Designing a minibinder against a Heliorestis winged helix-turn-helix regulator

The target is a winged helix-turn-helix transcriptional regulator from Heliorestis, or possibly one domain of it: MIETKQQEDLSFWVELFKVLSDKSRLTILALLMNKPLCVCEIVNYLGMTQPAVSQHLRRLKAVDLVKERKEGQWVVYRAHQEKIACLQQAYGRLFQFGAKEIEKVEMLRPLSTE

The starting binder is: SSSSSSDSLSPRRAYALGIFMKAAAPFLDFFNRLKNGEADEKQIEQMEELLKAASEFLKEILKD

Computed backbone of the complex, before any changes:
């Protein structure tokens, strides 16, 4: 499968890290990584208000980390496995870039030659 | 003295990149820990702090 033209857009990474730099949103994502849940179940587990949970889910959905499915009268959320795998690969490329920049600095050290 | 790359890659930027890489490394394993039910409240708080620092670093690179 050919990867999309999703480049290393730093603005996307800023938004992704901003969405994930919240204890409540990380906790919700942890729950959904383990089991699909509806909003009422998330509300019950976290003891938050429904509007607050819905706002967190909207933020996670905006960066494509969760998906929803309507099942009758219920909306069930789950972690978006394919997107998470893509993000892990893209993150690995960013990590390799950073490692090369560190290595470049080390190669600039003075050599003890005559 | 040699000034061949002092303007393009400063010691401050190299250090900041190193800090970003340190913050970035735990993120690769984080989703696996969540999936396995192995991320407790302390690990979530640590990841929150690391991602906040990473977001601040990248935001500085993107400066308006």
């Amino acid at each position: 499968m050919i990867e999309t033209k999703q480049q290393e857009d730093l603005s996307f990474w800023v938004e992704l890290f901003k969405v994930l730099s919240d204890k409540s949103r990380l906790t919700i994502l942890a729950l959904l990584m383990n089991k699909p849940l509806c909003v009422c179940e998330i509300v019950n587990y976290l003891g938050m208000t429904q509007p607050a949970v819905s706002q967190h889910l909207r933020r996670l959905k905006a960066v494509d980390l969760v998906k929803e499915r309507k099942e009758g009268q219920w909306v069930v959320y789950r972690a978006h496995q394919e997107k998470i795998a893509c993000l892990q690969q893209a993150y690995g490329r960013l990590f390799q870039f950073g490692a090369k920049e560190i290595e470049k600095v080390e190669m600039l050290r003075p050599l003890s030659t005559e | 003295s040699s000034s061949s790359s002092s303007d393009s890659l400063s010691p401050r930027r190299a250090y900041a990149l190193g800090i970003f890489m340190k913050a970035a490394a735990p993120f690769l394993d984080f989703f696996n820990r969540l999936k396995n039910g192995e991320a407790d409240e302390k690990q979530i708080e640590q990841m929150e702090e690391l991602l906040k620092a990473a977001s601040e670093f990248l935001k500085e690179i993107l400066k308006d």

All structures and binding outcomes here are computed, and none has been checked by experiment.

The first mutant carries M21K, in the binder's first helix, where the methionine rests against target F95, G98 and A99. Is it predicted to bind less well than the starting design? Yes, less well. The lysine meets target I102 instead, and the binder moves on the target. A charge probably suits this nonpolar patch poorly. The starting design remains the current lead.

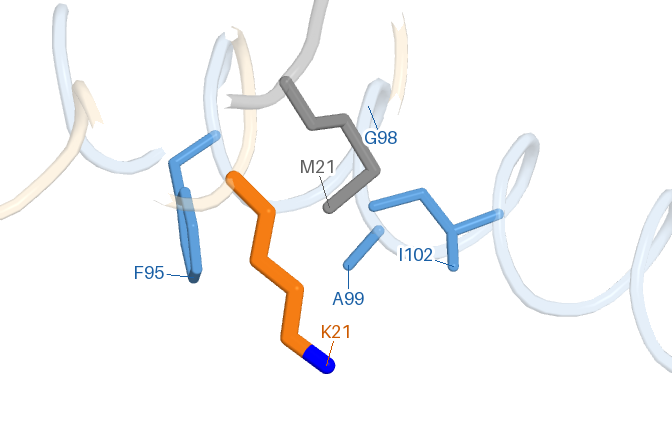
M21K beside target F95, G98, A99 and I102, with the old side chain gray, the new one orange and target residues blue. These views use one predicted model apiece and draw its polar contacts as dashes; some don't hold up in repeat predictions, and the text doesn't count them.

The next mutant combines A25R, K35R, Q46E and L58A. In the first helix, A25 grazes target Y91 and F95, and K35 grazes M33 and N34. In the second, Q46 has no lasting contact, while L58 lies against target W13, V14 and F17. Which way does predicted binding move? Nowhere; it stays about flat. R25 leans on target Y91, and R35 meets M33 and hydrogen-bonds to Q81. E46 stays free, and A58 only brushes target V14. Gains and losses may cancel, and the lead stands.

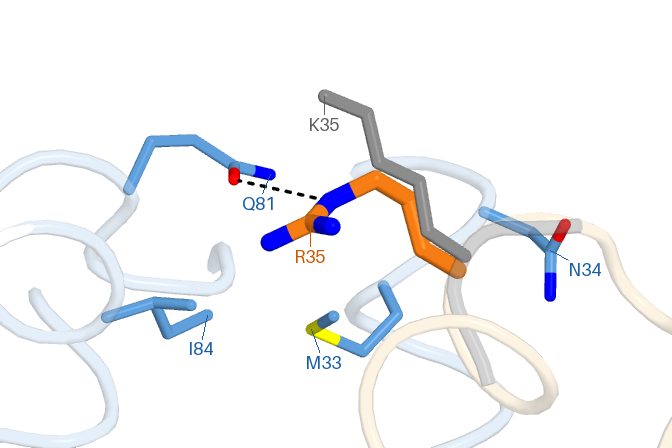
K35R near target M33, N34, Q81 and I84.

M21L puts leucine in place of the methionine touching target F95, G98 and A99. Is predicted binding better, or not? Not better; about unchanged. Leucine keeps only F95, which binder A25 now also meets. Staying nonpolar seems to be enough here, and the lead keeps methionine.

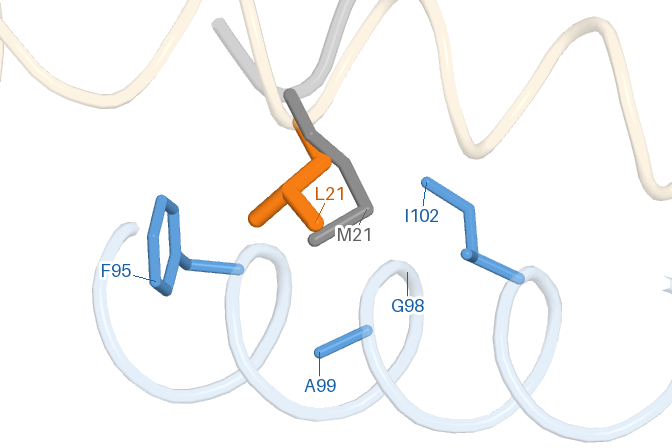
M21L near target F95, G98, A99 and I102.

Now take F31K, L34I, E48D and K52V together. F31 sits among target L29, M33, I84 and Q88, and L34 touches A30 and M33, with a backbone hydrogen bond to N34. E48 lies along target S21, D22 and K23, and K52 grazes S21. Is the set favourable or unfavourable for predicted binding? Strongly unfavourable, and it is dropped. No reliable bound structure emerges. A lysine in the greasy site around binder position 31 is a plausible cause, though no mutation is isolated.

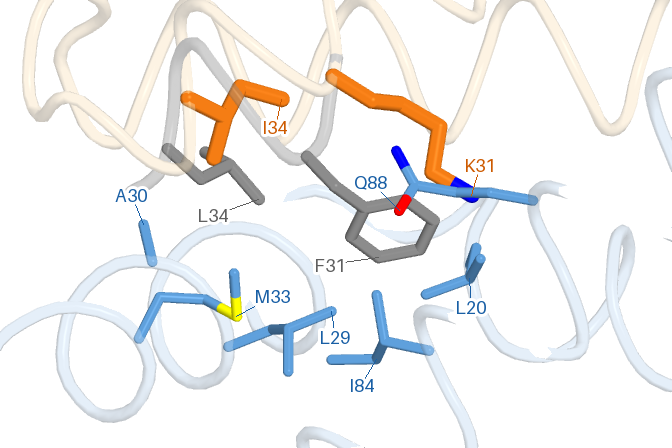
F31K and L34I laid onto the earlier design's pose, near target L29, A30, M33, I84 and Q88.

F31L alone replaces the ring among target L29, M33, I84 and Q88 with a smaller nonpolar group. Is the predicted result a stronger binder, a weaker one, or no change? A stronger binder, and it becomes the current lead. Leucine retains only I84, while binder F27 gains target W13 and binder L62 loses S11. The contacts alone do not explain the gain; perhaps less bulk lets the helix settle better.

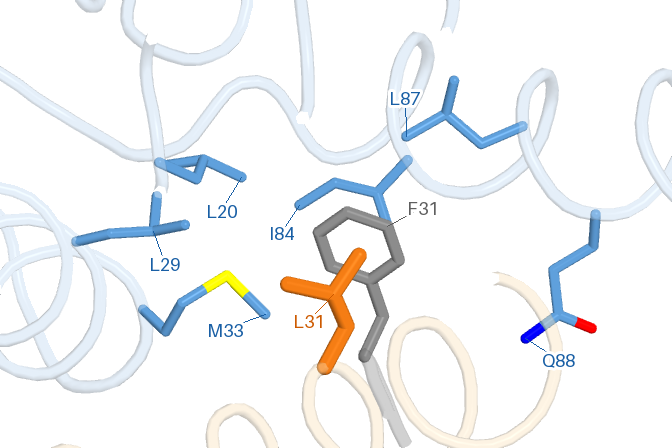
F31L near target L20, L29, M33, I84 and Q88.

Suppose we add L34A, trimming a leucine that now touches target L29, A30 and M33. What happens to predicted binding? It increases, and this mutant takes the lead. Alanine still reaches A30 and M33. Despite some losses elsewhere, binder L31 picks up target L29 and M33, and the backbone of binder K35 hydrogen-bonds to target N34. A small side chain probably lets this end of the helix come closer.

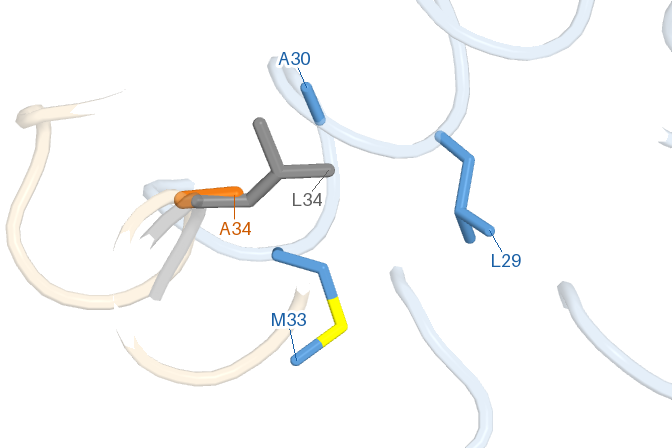
L34A beside target L29, A30 and M33.

M21L returns on this new background, where the methionine touches only target F95. Is the mutant predicted to bind less well than the current lead? No, about as well. Leucine reaches target Y91, L94 and F95, and binder A25 meets Y91. Broader contact brings no evident benefit, so methionine stays.

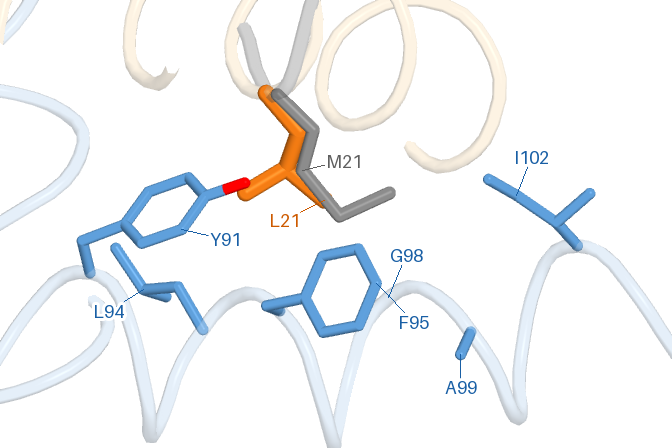
M21L near target Y91, L94, F95 and G98.

I44V shortens a second-helix residue resting on target T27. Which direction does predicted binding take? It stays roughly level. Valine touches neighbouring target L26 instead, apparently an even trade between similar branched side chains. The lead keeps isoleucine.

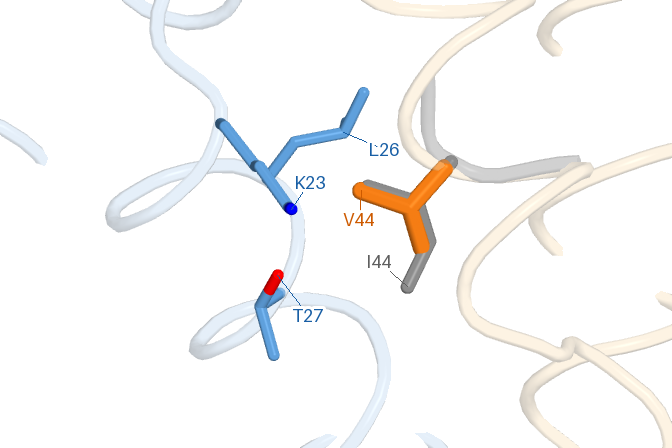
I44V near target K23, L26 and T27.

A25R, now by itself, lengthens an alanine that just brushes target Y91. Does predicted binding improve, or not? It does not; it is much the same. Arginine lies against the tyrosine, but this position probably sits at the rim, where added contact is worth little. It is not kept.

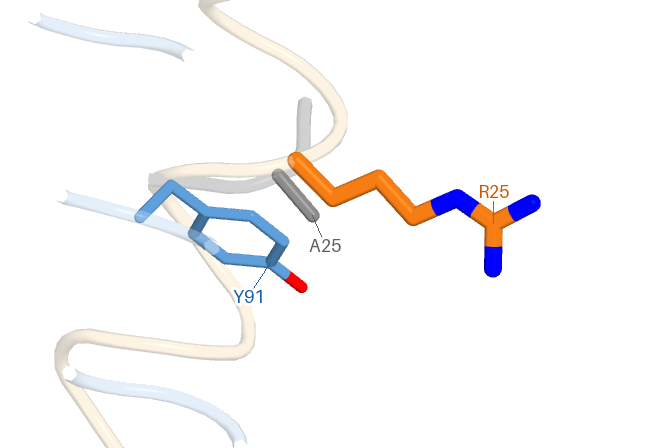
A25R beside target Y91.

Consider K22F, A34H, L51Q and K52Q. K22 has no regular partner, and A34 sits against target A30 and M33. L51 nestles among target F17, L20, S21 and L26, and K52 touches S21. Are these mutations favourable or unfavourable for predicted binding? Very unfavourable. The complex cannot be modelled with confidence, and the lead holds. Histidine may crowd position 34, and glutamine may spoil the nonpolar packing at 51, but their effects cannot be separated.

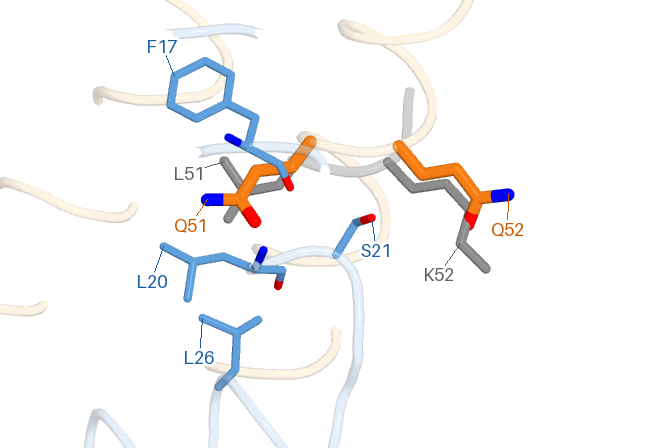
L51Q and K52Q laid onto the earlier design's pose, near target F17, L20, S21 and L26.

Y15M changes a first-helix tyrosine with no persistent hold on the target. Where does the prediction fall: stronger, weaker, or no change? No real change. Methionine finds no stable partner either, so this position seems to matter little to the interface. The tyrosine stays.

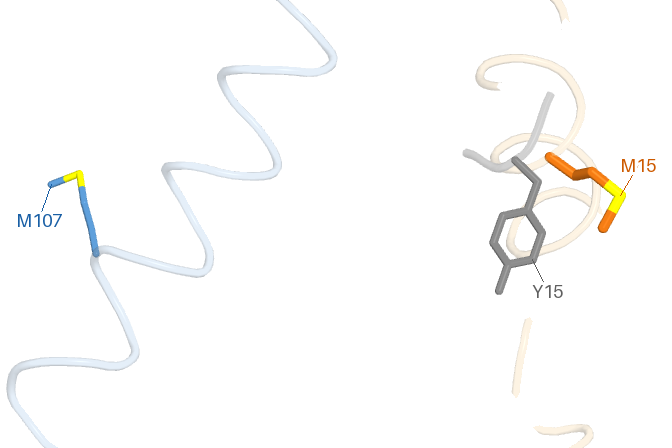
Y15M with target M107.

Suppose we introduce F20Y, F27G, L31V and A54L. F20 is surrounded by target L10, W13, F17, Y91 and L94. F27 touches target L20, L31 meets L29, M33 and I84, and A54 faces F17. What becomes of predicted binding? It drops sharply, leaving no trustworthy bound arrangement, and the mutant is set aside. A buried hydroxyl, a helix-loosening glycine, a shortened side chain at 31 or crowding at 54 could each contribute.

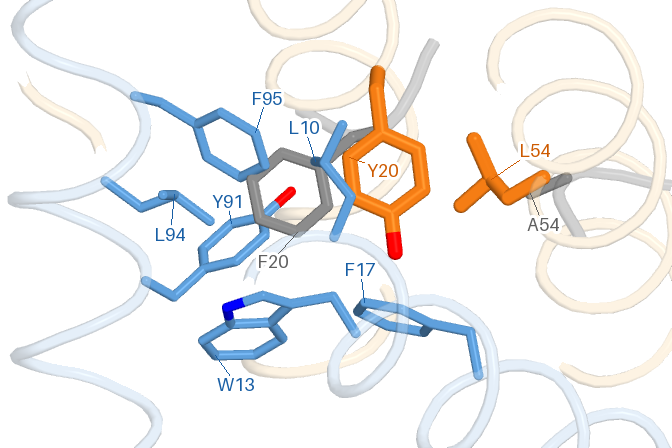
F20Y and A54L near target L10, W13, F17, Y91 and L94.

Another mutant joins N36R, E48V, K52D and K59E. N36 skims target N34, E48 lies along S21, D22 and K23, and K52 touches S21. Binder K59 sits near the like charge of target K18. Is it predicted to bind less well than the current lead? No, it is predicted to bind better, and all four mutations carry forward. E59 forms a salt bridge with target K18, and V48 adds L26 to the old contacts. R36 and D52 keep their predecessors' partners. Turning repulsion into attraction and removing an acid beside target D22 may both help, though neither is tested alone.

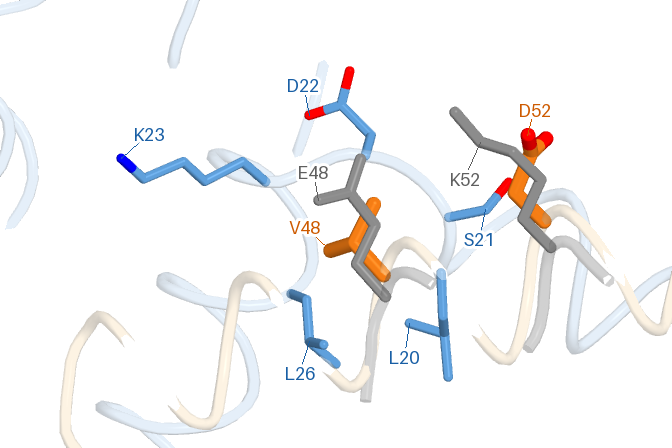
E48V and K52D near target S21, D22, K23 and L26.

R13G removes a first-helix side chain that lightly touches target E3 and Q7. Which way does predicted binding go? Neither up nor down to speak of. Glycine has no lasting partner, and binder L17 loses target G98. The arginine's glancing contacts evidently add little, and the lead is unchanged.

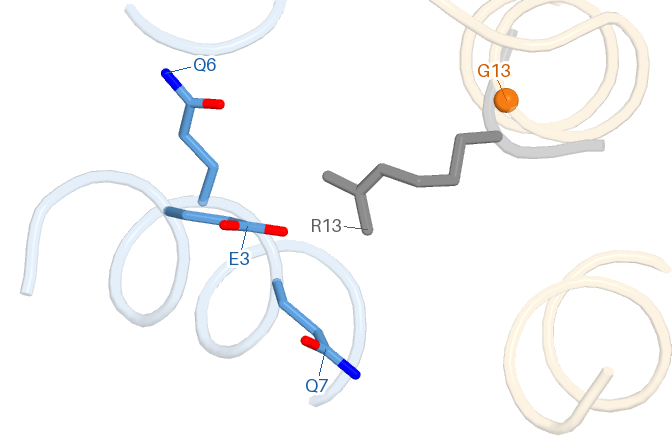
R13G near target E3, Q6 and Q7.

Next come L9R, I19R, M21L and K35G. L9, in the binder's opening loop, rests on target F97 and E101, while I19 has no settled contact. M21 touches target F95 and G98, and K35 makes a backbone hydrogen bond to N34. Is predicted binding better, or not? No, it is worse, so the lead remains. Neither arginine engages the target, L21 keeps only F95, and G35 merely grazes M33 and N34. Binder L31 also loses target L29 and I84. Since M21L alone was neutral on earlier leads, suspicion falls on the others, perhaps the loss of the loop leucine or the hydrogen bond.

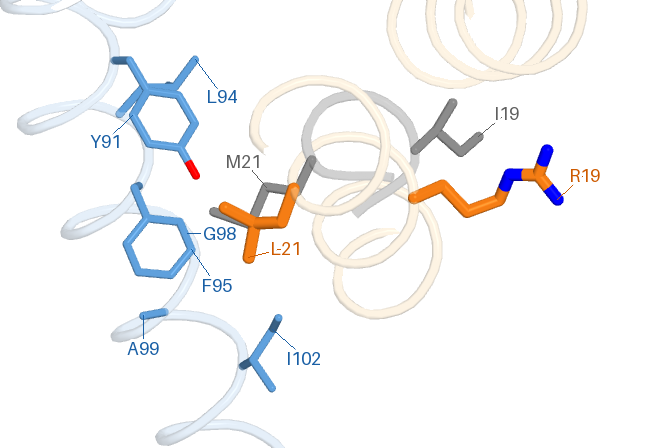
M21L and I19R near target Y91, L94, F95 and G98.

L28Q makes a first-helix residue polar where it lies against target Q88 and Y91. Is that favourable or unfavourable for predicted binding? Unfavourable, and it is not adopted. Glutamine leaves Y91 and only brushes Q88, while binder L9 and L17 both lose target F97. Nonpolar cover for the tyrosine ring probably helps hold this helix in place.

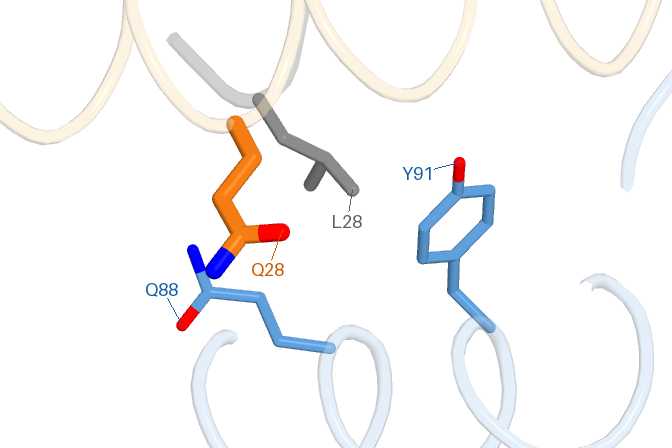
L28Q beside target Q88 and Y91.

D7A removes an acid from the binder's opening loop, where it has no regular target partner. Does that predict a stronger binder, a weaker one, or no change? Essentially no change. Alanine skims target E101, and binder N32 gains a hydrogen bond to Q88. This position is probably too peripheral to matter, and the aspartate stays.

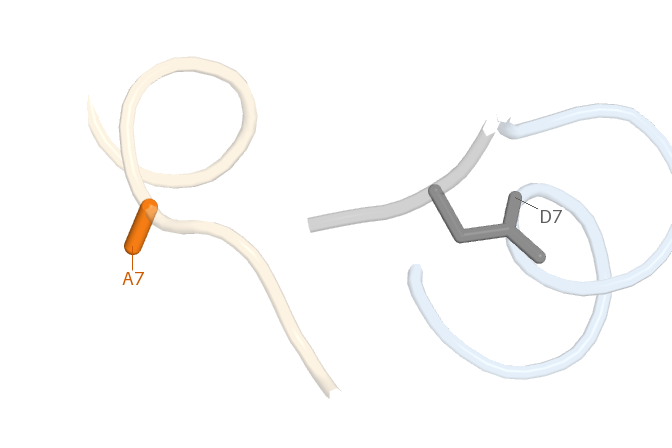
D7A, with the old binder laid onto the new pose and no target residue near enough to draw.

Suppose L28M replaces the leucine against target Q88 and Y91. What happens to predicted binding? It stays about where it was, as does the lead. Methionine keeps both partners and adds target W13, although binder L31 loses L29 and I84. Set beside the glutamine result, this suggests that nonpolar character matters more here than exact shape.

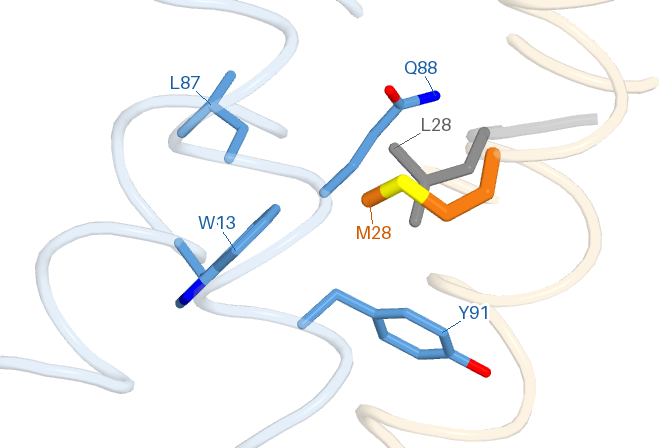
L28M near target W13, L87, Q88 and Y91.

A25R is tried on the current lead, whose alanine still just grazes target Y91. Is this mutant predicted to bind less well? No, about equally well. Arginine again lies on the ring without evident benefit, as would suit a tolerant edge position, and it is not kept.

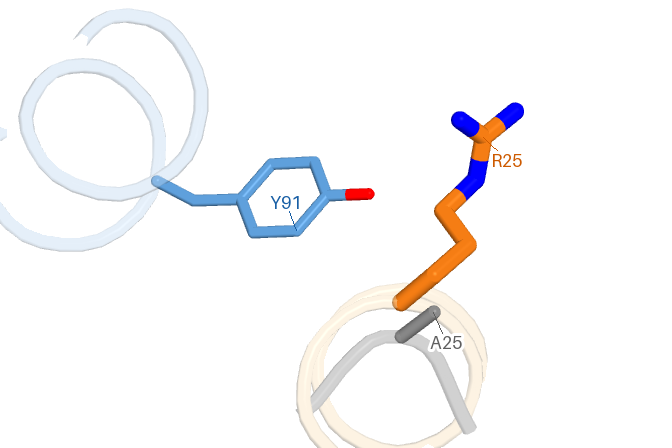
A25R next to target Y91.

The best design overall carries F31L, L34A, N36R, E48V, K52D and K59E. It is predicted to bind far better than the start, with a confidently modelled interface.

Its sequence is: SSSSSSDSLSPRRAYALGIFMKAAAPFLDFLNRAKRGEADEKQIEQMVELLDAASEFLEEILKD

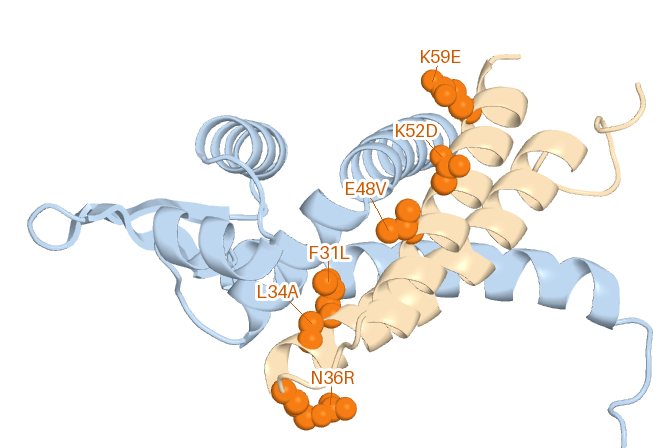
The whole final complex, with the target pale blue, the binder pale orange and side chains that differ from the start as orange spheres.

The predictions favor two helices presenting a broad nonpolar face to this target. On the binder's first helix, F20 and F27 cover the region around target W13, F17 and L20, though neither was changed alone. Positions 21 and 28, facing target F95 and Y91, do about equally well with leucine or methionine. Near target L29, A30, M33 and I84, less bulk is favored: leucine at binder position 31 and alanine at 34.

On the second helix, the favored design sets binder I44, M47 and V48 against target L26, and L51, A54 and L58 against F17. Binder E41 and E45 pair with target K23, and E59 with K18, although E59 and V48 improved the prediction only as part of a group.

The predictions disfavor lysine at binder position 21 and glutamine at 28. More tentatively, since the evidence comes from combined mutations, they argue against charged or polar groups at 31 and 51, a bulky residue at 34 and glycine at 27. Changes at binder positions 7, 13, 15 and 25 make little predicted difference, so fit and chemistry within the main interface appear to count for more than extra contacts around it.